# Mutations in a minibinder against a Burkholderiales response regulator

A tyrosine, flanked by arginine and leucine in a short loop between helices, marked the site studied on a response regulator transcription factor from Burkholderiales. All structures and binding outcomes described here were computed, and none was measured experimentally.

Target sequence: MNHVLPDRSTILVMHHDQLLCAGLVAALRQHAAFEIVECAVDEVRMDDVRIDVVIADYGQAMRLADPAFRTLHRPLATARILALTSTDREVDIRRAIEAGIHGYVLRGCSLSELIEGVRTVASGVRYLCQPVAQRMADSLAGASLTSRETEVLRLVAIGESNKAIARQLQIELGTVKSHVSAIMSKLGASSRTHAVGIATTRGLVQEPASAQPVGAAAPAHRIEAPTQVV

Starting binder sequence: MLELSEKEIEEIIKGVQEGEFPRKDKKKYYEELSKFSFGKLAKKAEQKIEELRKEGAPQSEIENQINFLIFLVEQYAKLKNQ

Co-folded model of the target and the binder:
Amino acid sequence: MNHVLPDRSTILVMHHDQLLCAGLVAALRQHAAFEIVECAVDEVRMDDVRIDVVIADYGQAMRLADPAFRTLHRPLATARILALTSTDREVDIRRAIEAGIHGYVLRGCSLSELIEGVRTVASGVRYLCQPVAQRMADSLAGASLTSRETEVLRLVAIGESNKAIARQLQIELGTVKSHVSAIMSKLGASSRTHAVGIATTRGLVQEPASAQPVGAAAPAHRIEAPTQVV
Amino acid sequence: MLELSEKEIEEIIKGVQEGEFPRKDKKKYYEELSKFSFGKLAKKAEQKIEELRKEGAPQSEIENQINFLIFLVEQYAKLKNQ
Repeated sequence: MNHVLPDRSTILVMHHDQLLCAGLVAALRQHAAFEIVECAVDEVRMDDVRIDVVIADYGQAMRLADPAFRTLHRPLATARILALTSTDREVDIRRAIEAGIHGYVLRGCSLSELIEGVRTVASGVRYLCQPVAQRMADSLAGASLTSRETEVLRLVAIGESNKAIARQLQIELGTVKSHVSAIMSKLGASSRTHAVGIATTRGLVQEPASAQPVGAAAPAHRIEAPTQVV
Repeated sequence: MLELSEKEIEEIIKGVQEGEFPRKDKKKYYEELSKFSFGKLAKKAEQKIEELRKEGAPQSEIENQINFLIFLVEQYAKLKNQ
């Protein structure tokens, strides 16, 4: 007679990796708060279930963020979107947040973090796993670089010496050294090489066009990507 | 031009933890602050999230900080698109 049960959140796993989907479904079903709908379906049955949360890879999450696609699949019309992905670049995470994705979890994060994320998103609150939160904080910290610091960082990234930078920017060598120190502090870098790595990874500097090591073999084979589904 | 002291930043992050940011009457205040202190505020918010998770703090306090960090990202994106 105890028919008063906690409302369960209905979770759809929509991820291109079928083995990951099977593992997620098995793990998520162990939690009484969740009701799990099938992995990897190309369509959701229109008359059966309203979906509370979709766990999706980055590409599917971005497609689902488009209201036009959501209205084509009525069970998904009000679903909240949690991205589960290996995509960890600042620009890609920011695009997802701006598109209205409700949660962002990296595939390297623990199952308990994923469960926390699903519960949080199901409750109507947005979620970032800790590495993503750190990534976004670092991104905004890097955005506080001055125009001169940005110019210096760009030249450091292509391998210019402090003396060469001083010459190109027509400033004192000591001033360049102060800029490099400030850049390293703002980026949280322990070395010049570390600062360049952070800047490149976070998209603060552009890599040189067509840069390949002199004397390295050209890539032996390249497969052209087909038209992208987005 | 405007530079928040470390004390001011700590007070803001504490207020966010306690729910001041989600309040409607505080939104404009945080919008103005974000124009000048994105980096410092974002780093402190992230550090607080990590602290609160390690302490096992109430989920609502963690969620408040995540919402604030997301707000900072969104405000920065708006200014950059202007």

The 82-residue binder faced the target with its third and fourth helices. The third lay along the target helix bearing Q130, A137 and L140, while the fourth also crossed the target loop from V125 to L128. Each variant was made from, and compared with, the working design, meaning the best one so far.

## A to S at position 42

Binder A42, in the third helix, rested against target A137 and L140. The serine variant was predicted to be a worse binder than the working design and was set aside. It had no reliable placement on the target, perhaps because a hydroxyl was poorly suited to this nonpolar patch.

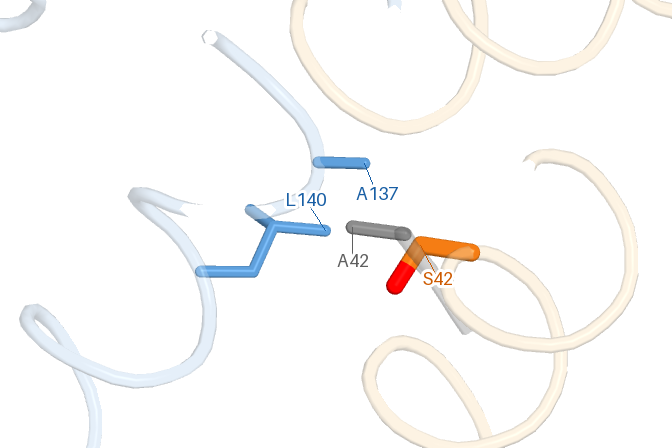
A to S at position 42, with the old side chain gray, the new one orange, and target A137 and L140 blue. In every panel, a dashed line is a polar contact in that particular model; the text follows the consensus of the predictions, so the two can differ.

## A to G at position 42 and E to Q at position 74

Glycine removed the methyl group facing target A137 and L140, while glutamine neutralized the fourth helix's salt-bridge partner for target R126. Together they probably impaired binding severely. No dependable pose emerged. Lost packing, a more flexible helix or the missing charge could each have contributed.

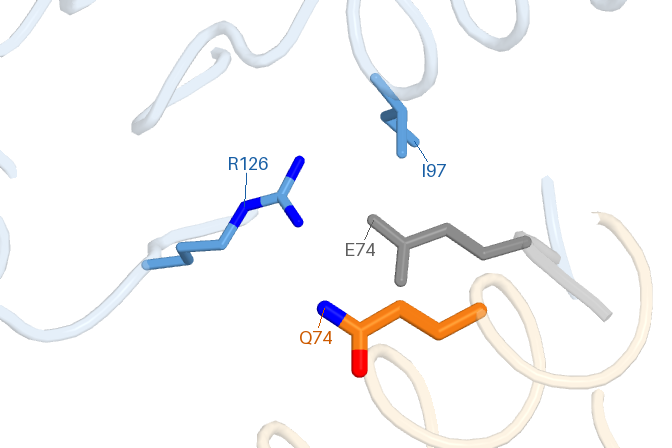
E to Q at position 74, beside target I97 and R126.

## I to R at position 49

Binder I49, in the third helix, only grazed target Q130. With arginine there, the modelled grip loosened greatly, and the binder's placement became uncertain. So slight a contact explained little, although isoleucine may have supported the binder's own fold.

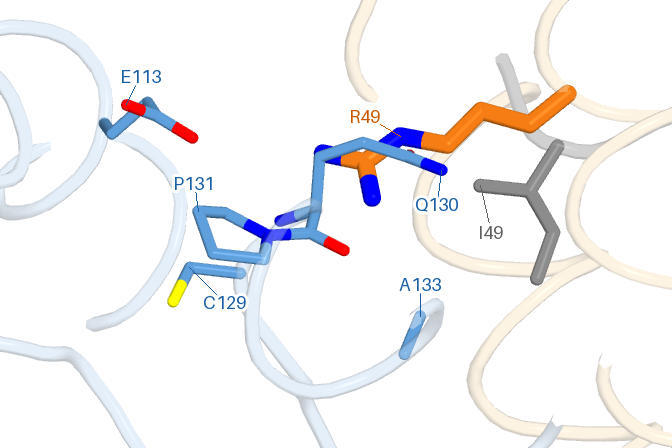
I to R at position 49, near target E113, Q130 and A133.

## A to L at position 42 and L to V at position 72

Binder A42 lay against target A137 and L140, and L72, in the fourth helix, brushed L140. With both mutations, binding was likely to be far poorer. The complex could not be modelled reliably. Leucine may have crowded a space suited to alanine, but its effect was not separated from the valine's.

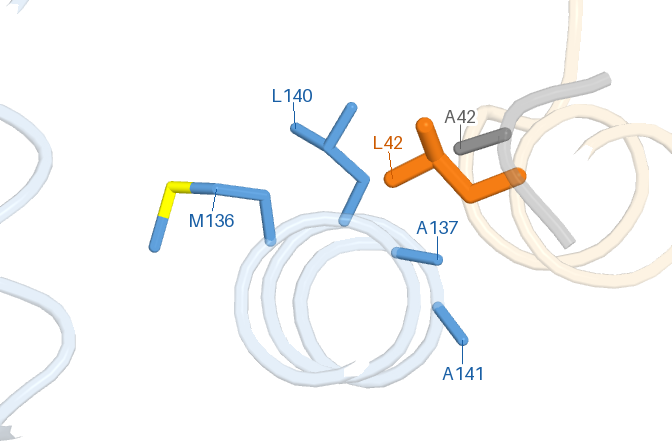
A to L at position 42, with target M136, A137, L140 and A141.

## K to E at position 35

Binder K35, in the third helix, had no lasting contact with the target. Swapping in glutamate boosted predicted binding, and the mutation entered the working design.

E35 only skimmed target S144. Elsewhere, binder R53 gained a hydrogen bond to target Y127, and Q59 and L69 gained packing against target E116 and A137, respectively, while V73 lost target R94 and I97. The local contact did not explain the gain, which may have been an indirect effect of reversing the charge.

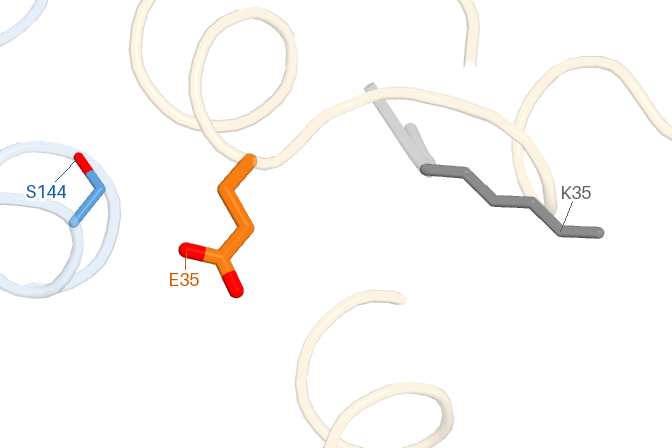
K to E at position 35, near target S144.

## E to L at position 46 and E to K at position 63

Binder E46, in the third helix, hydrogen-bonded to target Q130 and lay against A133, Q134 and A137. E63, in the fourth, hydrogen-bonded to target T120 and touched V125. This variant was predicted to bind worse than the working design.

L46 kept the packing but lost the bonds to Q130, K63 merely rested on T120, and binder K43 lost its contacts, including a salt bridge to target D138. Lost polar interactions may have mattered, though neither mutation could be singled out here.

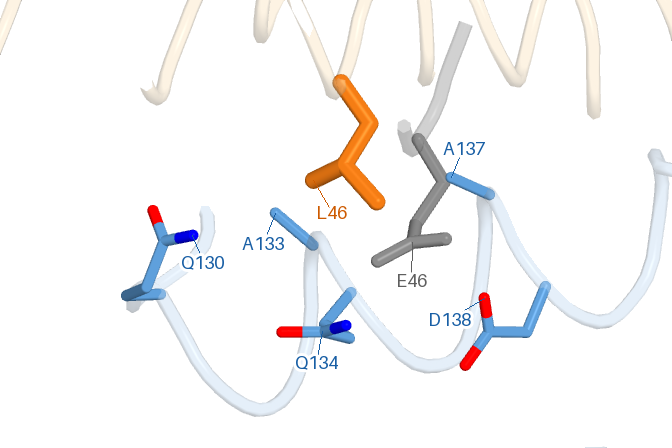
E to L at position 46, with target Q130, A133, Q134, A137 and D138.

## Y to L at position 76

Binder Y76, late in the fourth helix, leaned on target L140. Leucine there probably impaired binding. It still reached L140, but the binder shifted on the target, suggesting that the shorter, branched side chain fitted differently.

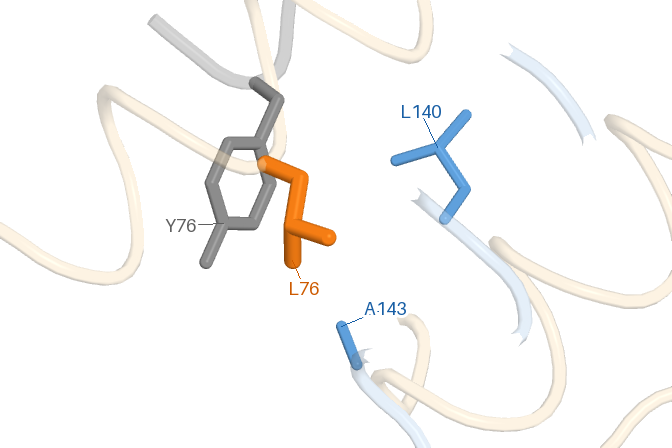
Y to L at position 76, beside target L140 and A143.

## L to Y at position 69

Binder L69, in the fourth helix, sat against target A133 and A137. With tyrosine, the predicted grip loosened sharply. No trustworthy pose remained, plausibly because the ring was too large for the close approach that these alanines allowed.

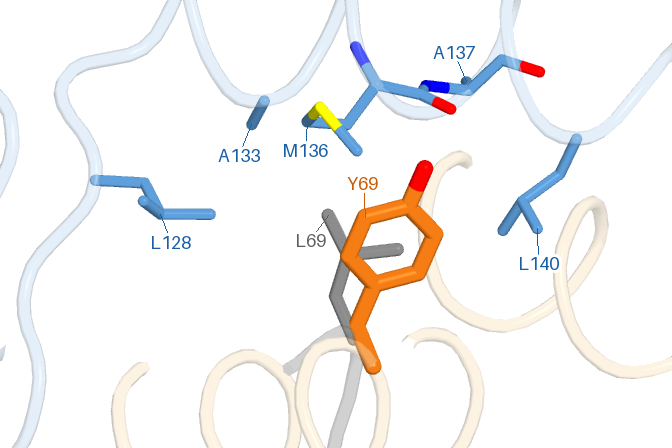
L to Y at position 69, among target L128, A133, M136, A137 and L140.

## I to A at position 66

Binder I66, in the fourth helix, covered Y127 and L128 of the target loop. With alanine, binding was expected to be much poorer. The binder could not be placed with confidence, and a methyl group was presumably too small to replace isoleucine's hydrophobic surface.

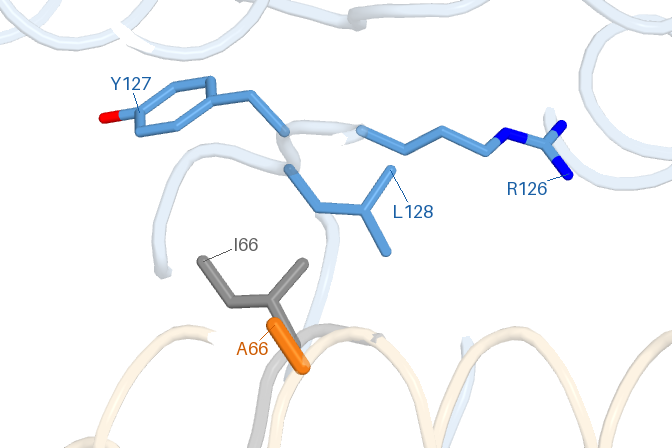
I to A at position 66, facing target R126, Y127 and L128.

## G to M at position 39 and I to S at position 49

Both third-helix residues made only glancing contacts, G39 with target L140 and A141, and I49 with target Q130 and A133. Swapped into the working design, the pair greatly impaired computed binding and left no reliable pose. Methionine may have obstructed the target helix, or serine, like arginine earlier, may have removed hydrophobic support within the binder.

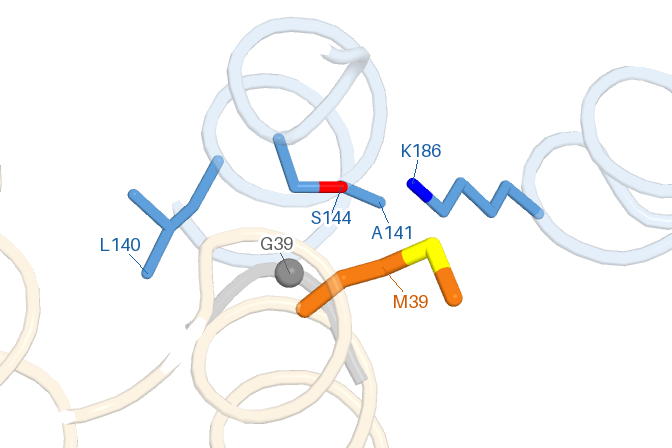
G to M at position 39, near target L140, A141, S144 and K186.

## I to F at positions 66 and 70

These binder isoleucines shared the target loop, I66 meeting Y127 and L128, and I70 meeting R126 and L128. The double phenylalanine variant was predicted to be a far worse binder. Its position on the target was unresolved. Two rigid rings one helical turn apart may have overfilled the space.

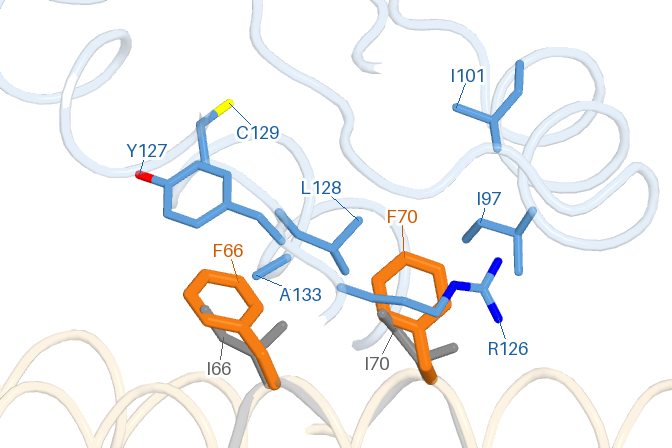
I to F at positions 66 and 70, with target I97, R126, Y127 and L128.

## E to L at position 46

The glutamate that hydrogen-bonded to target Q130 was next replaced on its own. This mutation probably impaired binding. L46 again retained target A133, Q134 and A137 but lost Q130, and binder K43 again disengaged. Leucine was thus sufficient for a predicted loss, possibly because it offered Q130 nothing in exchange.

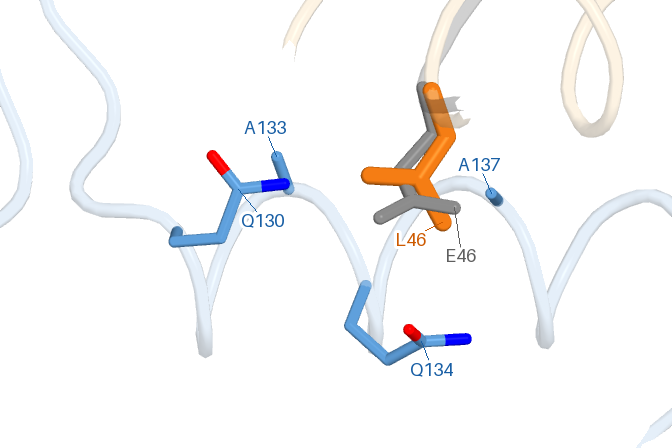
E to L at position 46, facing target Q130, A133, Q134 and A137.

## F to E at position 36 and E to F at position 46

Binder F36, in the third helix, touched target K186, while E46 bonded to target Q130 and packed along its helix. The modelled grip of this variant tightened, and both mutations were carried forward.

E36 made no steady contact, whereas F46 spanned target Q130, A133, Q134 and A137. Binder R53 gained a salt bridge to target E116, N67 bonded to the backbone of target R126, and V73 regained target I97. Binder K43 disengaged here too, so its contacts appeared dispensable. The ring may have compensated for the lost hydrogen bonds by covering Q130, which leucine had not done, but E36 could also have contributed.

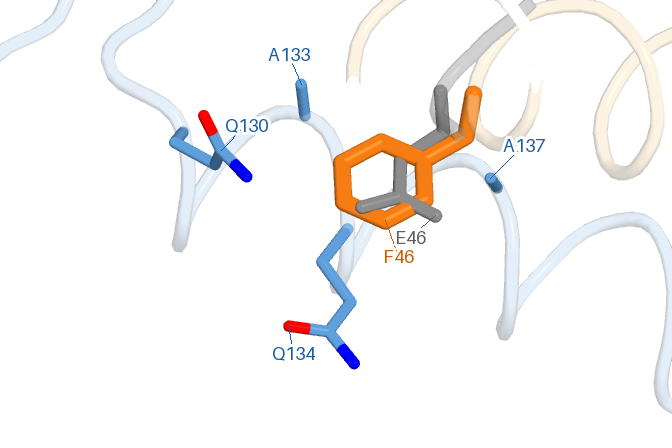
E to F at position 46, facing target Q130, A133, Q134 and A137.

## I to Y at position 70

Binder I70 lay on target R126 and L128. With tyrosine, binding was likely to be poorer. Y70 kept both contacts, reached target I97 and H102, and hydrogen-bonded to the backbone of I101. However, the binder lost its R53 salt bridge and N67 hydrogen bond, suggesting that accommodating the ring disturbed the wider interface.

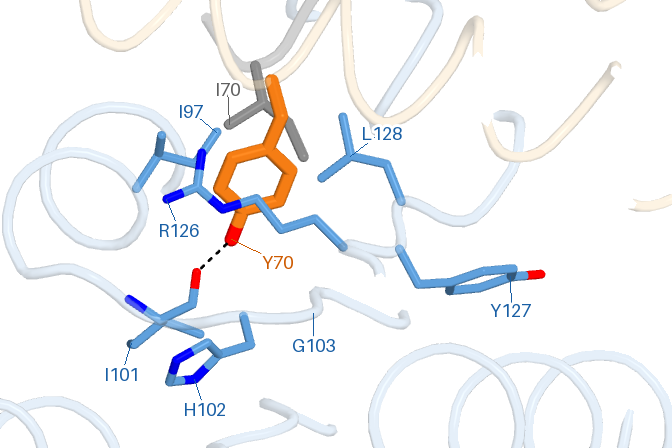
I to Y at position 70, among target I97, I101, H102, R126 and L128.

## Y to M at position 76

Binder Y76 still rested on target L140. Swapping in methionine did not appreciably alter predicted binding, so tyrosine stayed. M76 kept the L140 contact, its flexible chain perhaps adapting more readily than leucine had.

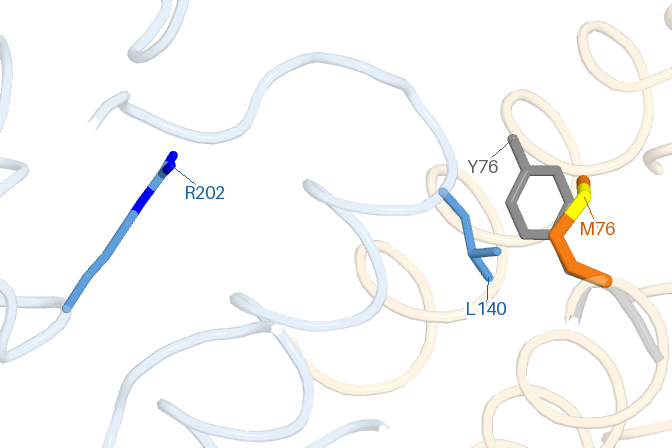
Y to M at position 76, near target L140 and R202.

## E to N at position 63

Binder E63 hydrogen-bonded to target T120 and packed against T120 and V125. The asparagine variant was predicted to be a better binder and became the working design.

N63 touched only V125, and target E116 lost its salt bridge with binder R53 and its hydrogen bond with binder Q59. These losses did not account for the improvement, although removing a negative charge near E116 might have eased repulsion.

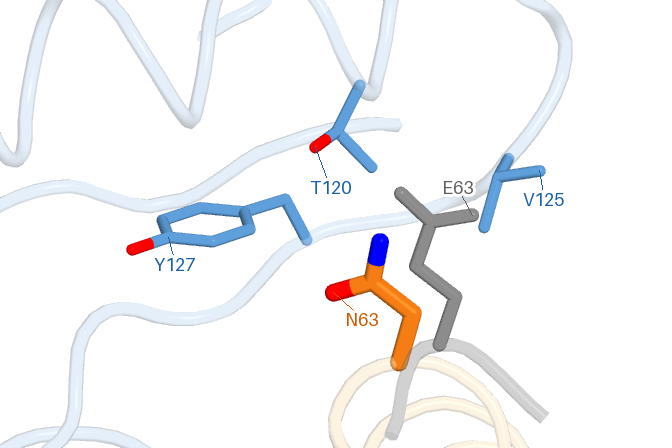
E to N at position 63, beside target T120, V125 and Y127.

## N to L at position 63 and Y to V at position 76

Binder N63 met target V125, and Y76 now lay against target A143. The two mutations probably made little net difference to binding and were not retained. L63 spread over target T120, V125 and Y127, V76 touched target L140, and binder E74 lost target I97. Both may have been tolerated, or their effects may have cancelled.

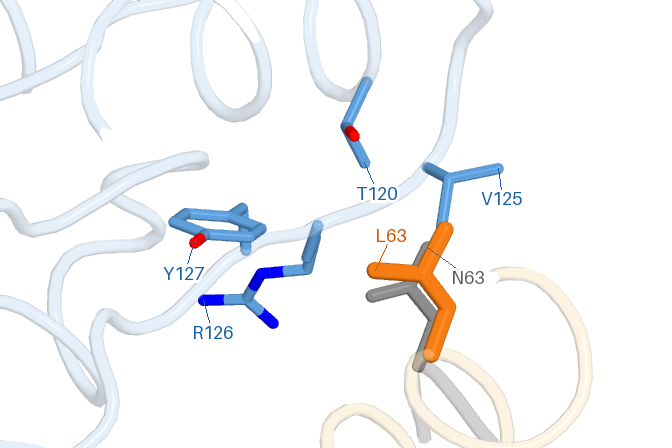
N to L at position 63, with target T120, V125, R126 and Y127.

## The resulting design and the preferences of the site

The best design overall carried K to E at position 35, F to E at position 36, E to F at position 46 and E to N at position 63. It was predicted to bind far better than the start, with a confidently modelled interface.

Final binder sequence: MLELSEKEIEEIIKGVQEGEFPRKDKKKYYEELSEESFGKLAKKAFQKIEELRKEGAPQSEINNQINFLIFLVEQYAKLKNQ

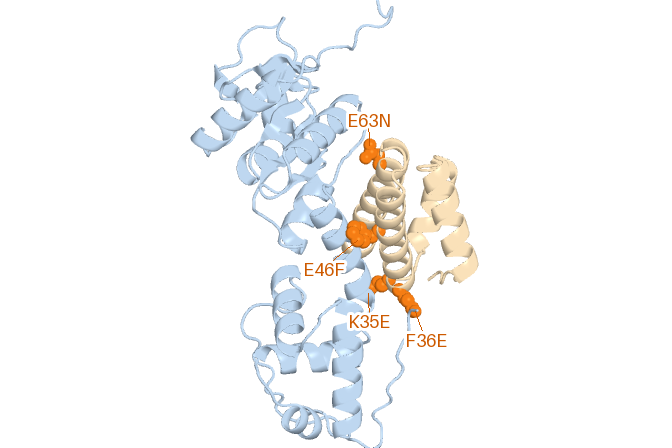
The final complex, with the target pale blue, the binder pale orange, and side chains that differ from the start as orange spheres.

The predictions favored a closely fitted hydrophobic center. Against the target helix, this meant alanine at binder position 42, leucine at 69 and phenylalanine at 46, the last tested only alongside glutamate at 36. Against the target loop, it meant isoleucines at 66 and 70. Binder V73 extended the packing, while R53, N67 and E74 supplied polar links to target Q130 and R126. At the margins, the predictions preferred glutamate to lysine at 35 and a neutral side chain at 63, and accepted tyrosine or methionine at 76.

They disfavored serine at 42, leucine at 46 or 76, alanine at 66, tyrosine at 69 or 70, and variants that replaced I49 with a polar or charged residue. Overall, side chains that fitted the available space appeared to matter more to predicted binding than additional contacts.